Client: The target is an ArsR family transcriptional regulator from Cellvibrionales: MNSFSAIADPTRRRIMESLAQGPLSSGEIAGLFQISAPAVSQHLKTLREAGLVQVRIEAQWRIYELDREGVDKLVAWVSMLGSSEMAGCDYRKHY

The starting nanobody, numbered sequentially, is: QVQLVESGGGLVQAGDSLRLSCAASGRTISILNIGWFRQALGKEREFVAVIRAIDGTTYYTDSVKGRFTISRDNAKNTVYLQMNSLKPEDTAVYYCARILASDRASLRSVSNAGYWGQGTQVTVSS

Structure prediction before any mutation:
Amino acid sequence: MNSFSAIADPTRRRIMESLAQGPLSSGEIAGLFQISAPAVSQHLKTLREAGLVQVRIEAQWRIYELDREGVDKLVAWVSMLGSSEMAGCDYRKHY
Amino acid sequence: QVQLVESGGGLVQAGDSLRLSCAASGRTISILNIGWFRQALGKEREFVAVIRAIDGTTYYTDSVKGRFTISRDNAKNTVYLQMNSLKPEDTAVYYCARILASDRASLRSVSNAGYWGQGTQVTVSS
């Protein structure tokens, strides 16, 4: 799964923006976007397979949060385009 | 991780008003569903009120409708319960909680509530 393909969807981008404020359950995410539980599950699966979110089980809840490593790779790629300076090269292998 | 602390309880007479506060720390609550529950002596914890994050919709248990108002101040990271026309039957420990679901039935359910505060006592004498 490609992180660029995963964030091409506006709903998945907004899910990630909400998770930047802190971890959320799938039920909380479904309510924020007024989408069905299956649709939320598919969006979260796509984001998780792209390495952009991770899940923990806390009591009976599935708690989602941003995956720092995956987000950092996107930040590094965008920063490289804007700065003309070369930093480490690990993030380039996602192409 | 959100932490919730209730305050504002006390001893009052029937007909009086109180405002409870649920102050949050550790993260902002602007996108969280926050509710109030209460537990009277010898009884199970029951739903009182909830405010839904996305649209500010409120739900109340029937016995408090028209008397209690839940509200949110995101700038203060706090949820309030304004309790008017208090009755002896309102005597309980009041808890605030994050509700980790969003449909109407789940928002009112103790089983979907977590990150509970320690509670604040409200006692209404006749």

Consultant: Every structure and outcome here is a computed prediction, with no binding measurements behind it.

Client: What happens with Ile99 to Leu and Ala101 to Pro in the binder's CDR3?

Consultant: The pair is predicted to diminish binding sharply. Position 99 still only grazes target Glu28, while Pro101 trades alanine's faint contacts with target Gly27 and Glu28 for packing on Trp61. Proline may constrain the loop, but neither edit is isolated.

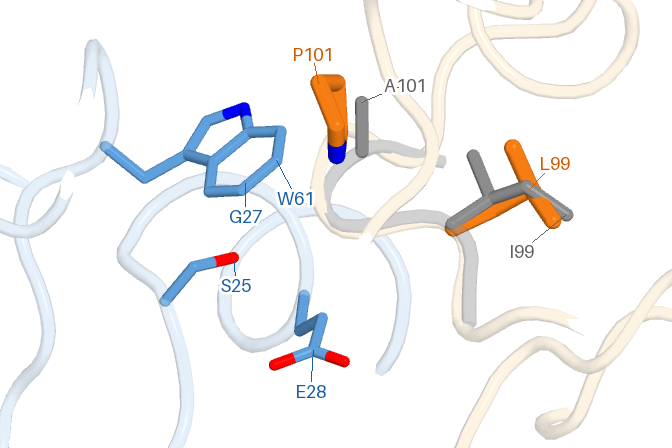
Ile99 to Leu and Ala101 to Pro, with old side chains gray, new ones orange, and target Ser25, Gly27, Glu28 and Trp61 blue. Here and below, any dashes link polar atoms that lie close in one sampled model; only those that persist from model to model count as bonds in the text.

Client: And Arg27 to Lys, in CDR1?

Consultant: It scores far below the template, our best design so far. Lysine lies against target Gly22 and Pro23 but lacks arginine's hydrogen bond to the Pro23 backbone, and binder Ile31 leaves target Ser18. These small losses don't fully explain the drop.

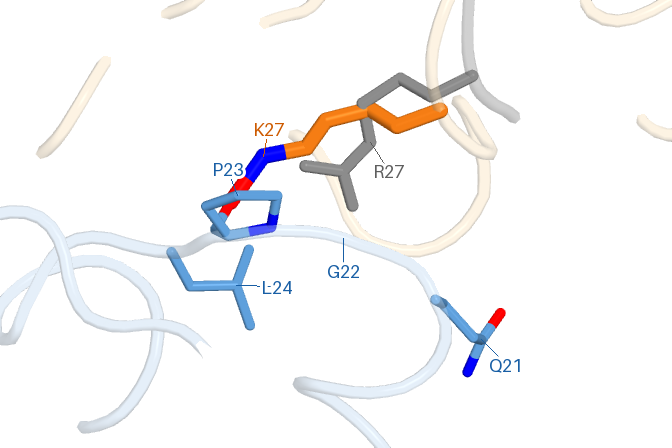
Arg27 to Lys beside target Gly22 and Pro23.

Client: What about Ile54 to Gln in CDR2, with Leu100 to Phe in CDR3?

Consultant: Predicted binding is about unchanged, so the template stays. Gln54 keeps target Leu32 and adds Gly31 and Gln34. Phe100 retains the backbone hydrogen bond to target Ser25 and the packing on Ser25 and Trp61, exchanging Glu28 for Ile63. A nonpolar ring seems tolerable there, at least in this pairing.

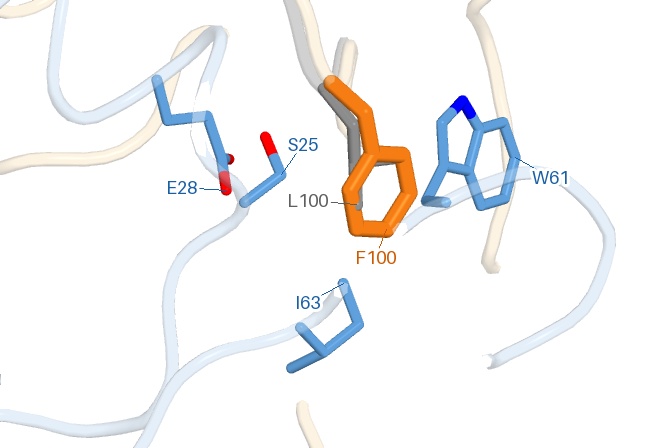
Leu100 to Phe among target Ser25, Glu28, Trp61 and Ile63.

Client: How does Arg98 to Lys, in CDR3, fare?

Consultant: It is computed to be highly unfavorable. Arginine forms a salt bridge with target Glu28 and a hydrogen bond to the Pro23 backbone; with lysine, no reliable binding arrangement emerges. Charge alone appears insufficient, perhaps because arginine's broad guanidinium group can serve both partners at once.

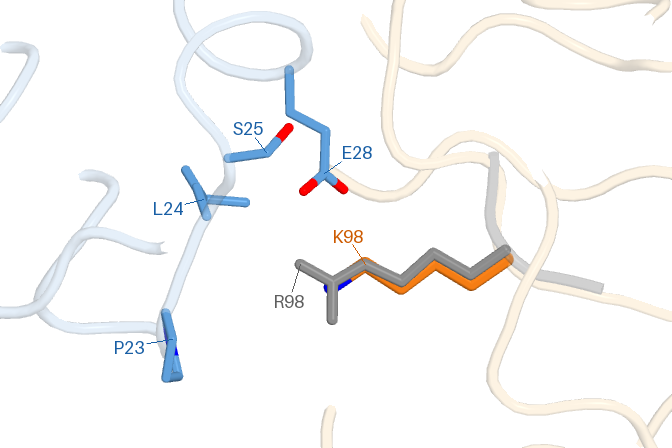
Arg98 to Lys near target Pro23 and Glu28.

Client: Suppose the binder has Leu32 to Phe in CDR1, plus Arg98 to Asn?

Consultant: That variant is predicted to bind much more weakly, and its placement is uncertain. Binder Leu32 only brushes target Leu24 and Glu28 in the template. Short, neutral asparagine cannot replace arginine's salt bridge, a likely cause, though phenylalanine's bulk may contribute.

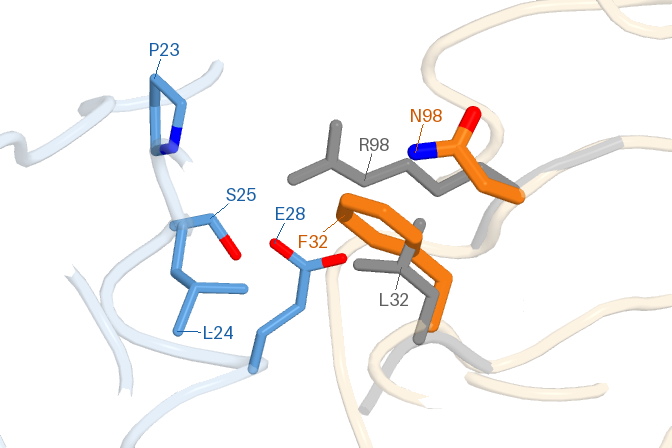
Leu32 to Phe and Arg98 to Asn, overlaid on the template's pose near target Pro23, Leu24 and Glu28.

Client: What does Leu100 to Val do?

Consultant: It is predicted to diminish binding greatly. Valine still meets target Trp61, but loses the packing on Ser25 and Glu28 and the backbone hydrogen bond to Ser25. Binder Gln1 gains a hydrogen bond to target Glu58, without making up the difference. Shorter and branched nearer the backbone, valine probably cannot span this site.

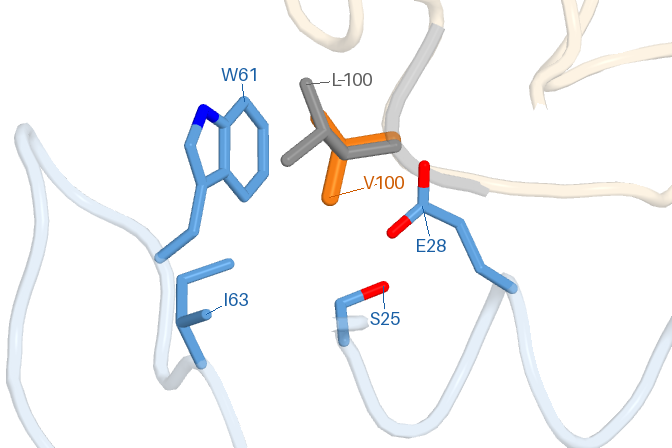
Leu100 to Val with target Ser25, Glu28 and Trp61.

Client: And Ser102 to Thr, further along CDR3?

Consultant: This scores below the template. Serine's hydrogen bond to the target Gly27 backbone gives way to packing against Gly31. The added methyl group may turn the hydroxyl away from its partner.

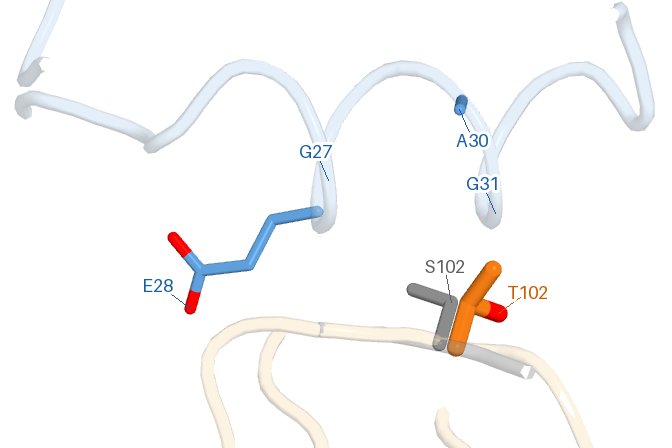
Ser102 to Thr beside target Gly27 and Gly31.

Client: How about Arg27 to Trp with Ala101 to Thr?

Consultant: Together they are computed to be unfavorable. Trp27 gives up arginine's hold on target Gly22 and Pro23 and finds no lasting replacement. Thr101, like alanine, only skims target Gly27 and Glu28. The contacts point toward position 27, without proving it responsible.

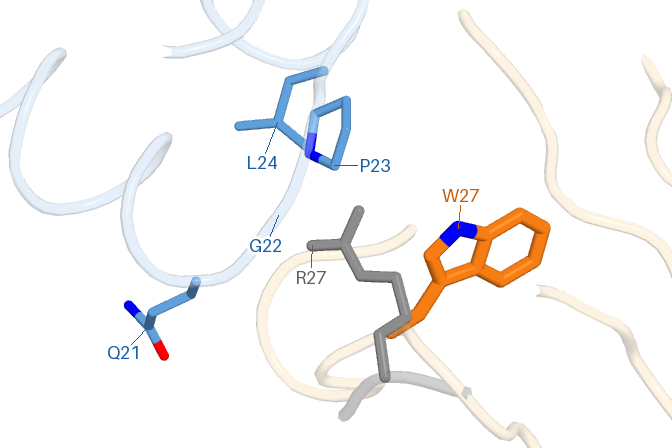
Arg27 to Trp near target Gly22 and Pro23.

Client: What if Arg98 to Lys comes with Leu100 to Glu?

Consultant: The variant scores far below the template and has no dependable docking position. Lys98 does that alone, so glutamate's share is unknown, although an acid near target Glu28 could be repelled.

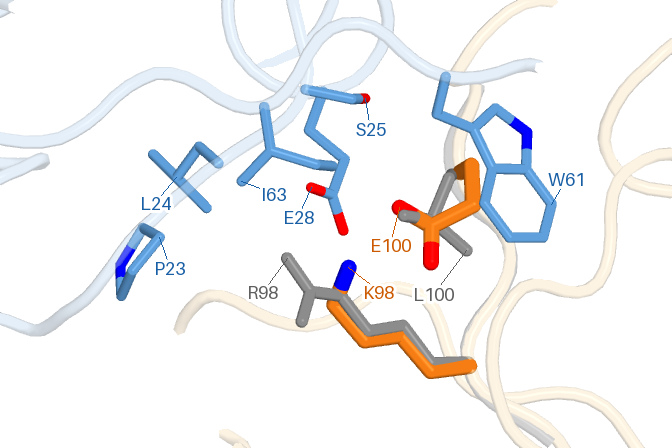
Arg98 to Lys and Leu100 to Glu, overlaid on the template's pose near target Pro23, Glu28 and Trp61.

Client: And Ile31 to Asp, in CDR1?

Consultant: It is predicted to bind far more weakly. Isoleucine nestles among target Ser18, Gln21, Leu24 and Leu32, whereas the aspartate variant cannot be placed reliably. Burying a charge against two leucines is probably costly.

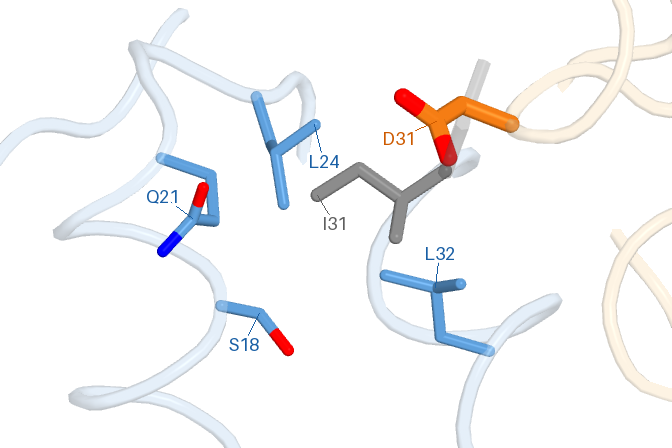
Ile31 to Asp among target Ser18, Gln21, Leu24 and Leu32.

Client: What comes of Ala101 to Gln?

Consultant: It is predicted to boost binding, and this variant becomes the template. Alanine lightly touches target Gly27 and Glu28, and glutamine just Gly27. Elsewhere, binder Gln1 packs against and hydrogen-bonds to target Glu58, and binder Tyr115 meets target Trp61, while binder Ser111 loses its backbone hydrogen bond to target Gln60. The benefit may therefore be indirect, through how the loop sits.

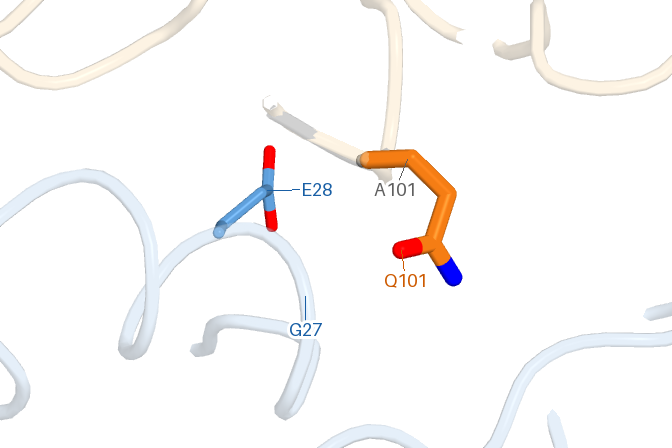
Ala101 to Gln beside target Gly27 and Glu28.

Client: How do Arg27 to Ser and Ile54 to Phe compare?

Consultant: They score about level with the template and are not kept. Phe54 covers target Leu32 and Gln34, as isoleucine now does. Ser27 loses the hydrogen bond to target Pro23, but binder Thr28 gains a backbone-to-backbone one with target Gln21, which may compensate. So the bond from position 27 seems dispensable in this setting.

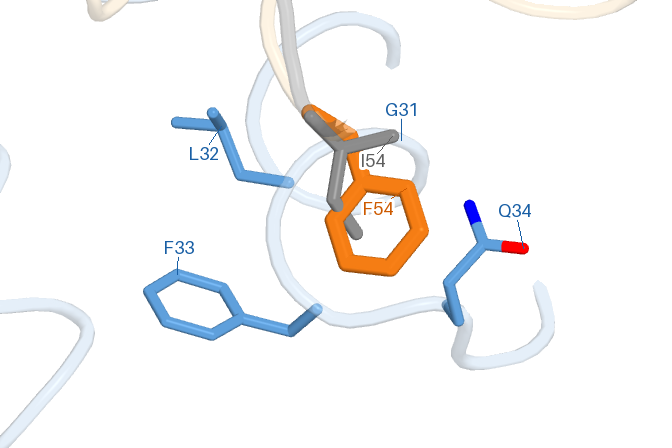
Ile54 to Phe beside target Leu32 and Gln34.

Client: And Gly114 to Tyr, in CDR3?

Consultant: That edit is computed to be unfavorable. Glycine hardly reaches target Trp61, while tyrosine rests against it, as do binder Gln101 and Asn112. However, binder Gln1 lets go of target Glu58, and binder Ser30 loses its hydrogen bond to target Gln21. Extra bulk around Trp61 may shift the binder at the expense of polar contacts.

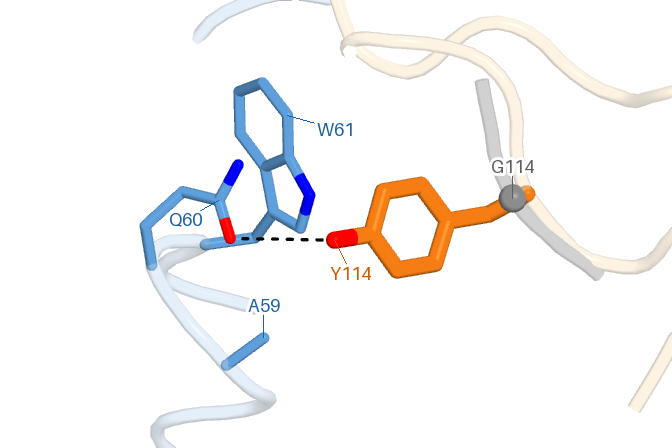
Gly114 to Tyr near target Gln60 and Trp61.

Client: What about Arg27 to His, with Asn112 to Tyr in CDR3?

Consultant: This variant is predicted to bind more tightly and becomes the template. His27 preserves the hydrogen bond to the target Pro23 backbone and packs against Pro23 as well as Gly22. Binder Thr28 gains a hydrogen bond to the target Gln21 backbone, while binder Ser30 loses its bond to that residue. Position 112 only grazes target Trp61 either way. Histidine's compact ring may suit this target loop, but the credit belongs to the pair.

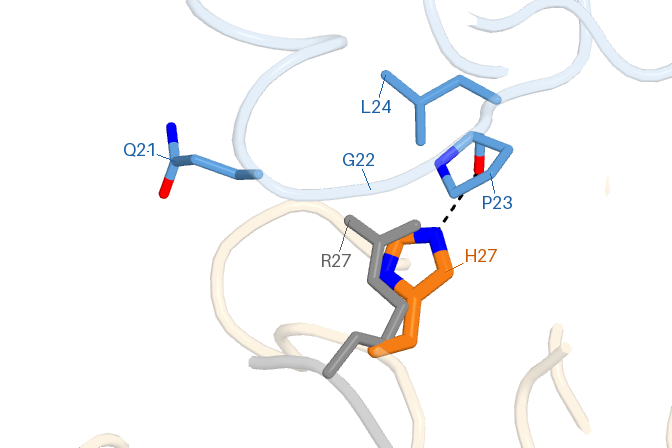
Arg27 to His beside target Gln21, Gly22 and Pro23.

Client: And Thr28 to Gln in CDR1, with Leu100 to Gln?

Consultant: They are predicted to diminish binding markedly. Gln28 still touches target Gln21 but loses threonine's hydrogen bond. Gln100 keeps its bond to target Ser25 and its contact with Trp61, and adds a backbone bond with Glu28, yet no longer packs against Ser25 or Glu28. Either edit's losses could matter.

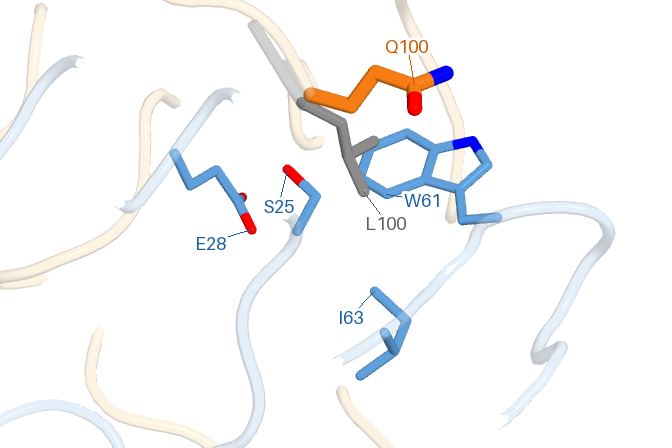
Leu100 to Gln among target Ser25, Glu28 and Trp61.

Client: How does Leu100 to Tyr fare?

Consultant: It scores far below the template. Like phenylalanine earlier, tyrosine keeps target Ser25 and Trp61 and swaps Glu28 for Ile63, so its own contacts don't explain the gap. Binder Tyr115 also comes off target Trp61. The hydroxyl may fit poorly, but phenylalanine appears with another edit and on an earlier template, which blurs the comparison.

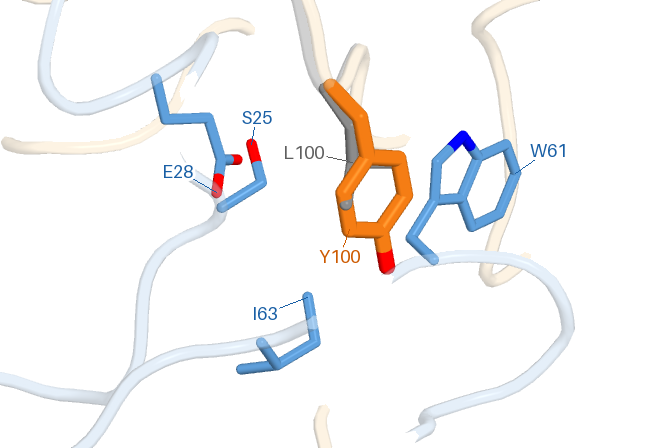
Leu100 to Tyr among target Ser25, Trp61 and Ile63.

Client: Which design is best overall?

Consultant: The one carrying Arg27 to His, Ala101 to Gln and Asn112 to Tyr, which has a confidently modelled interface and is predicted to bind more tightly than the start: QVQLVESGGGLVQAGDSLRLSCAASGHTISILNIGWFRQALGKEREFVAVIRAIDGTTYYTDSVKGRFTISRDNAKNTVYLQMNSLKPEDTAVYYCARILQSDRASLRSVSYAGYWGQGTQVTVSS

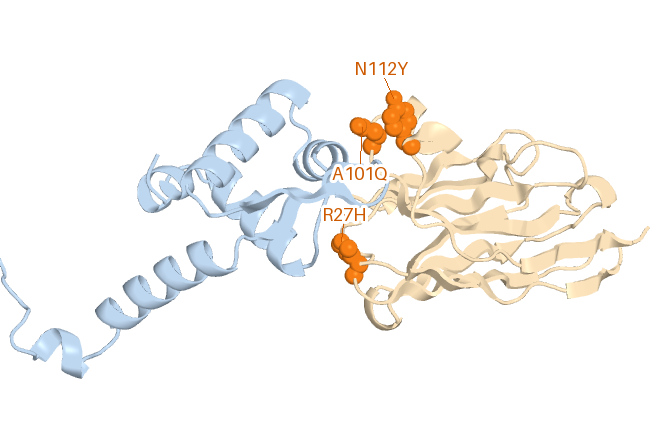
The whole final complex, target pale blue and binder pale orange, with the side chains of His27, Gln101 and Tyr112 as orange spheres.

Client: What does this target want from a binder?

Consultant: The predictions favor three anchors on the binder: arginine at 98 to link target Pro23 and Glu28, leucine at 100 to span target Ser25, Glu28 and Trp61, and nonpolar isoleucine at 31 against target Leu24 and Leu32. Around them, they favor small Ser102 for the target Gly27 backbone, Gln101, and His27 together with Tyr112. Binder Thr28 and Tyr115 supply hydrogen bonds to target Gln21 and Glu58, while position 54 appears to accept varied side chains.

They disfavor replacing Arg98, even with lysine, as well as an acid at 31, valine or tyrosine at 100, and probably other polar side chains there. Lysine at 27, threonine at 102 and bulky tyrosine at 114 are also predicted to diminish binding.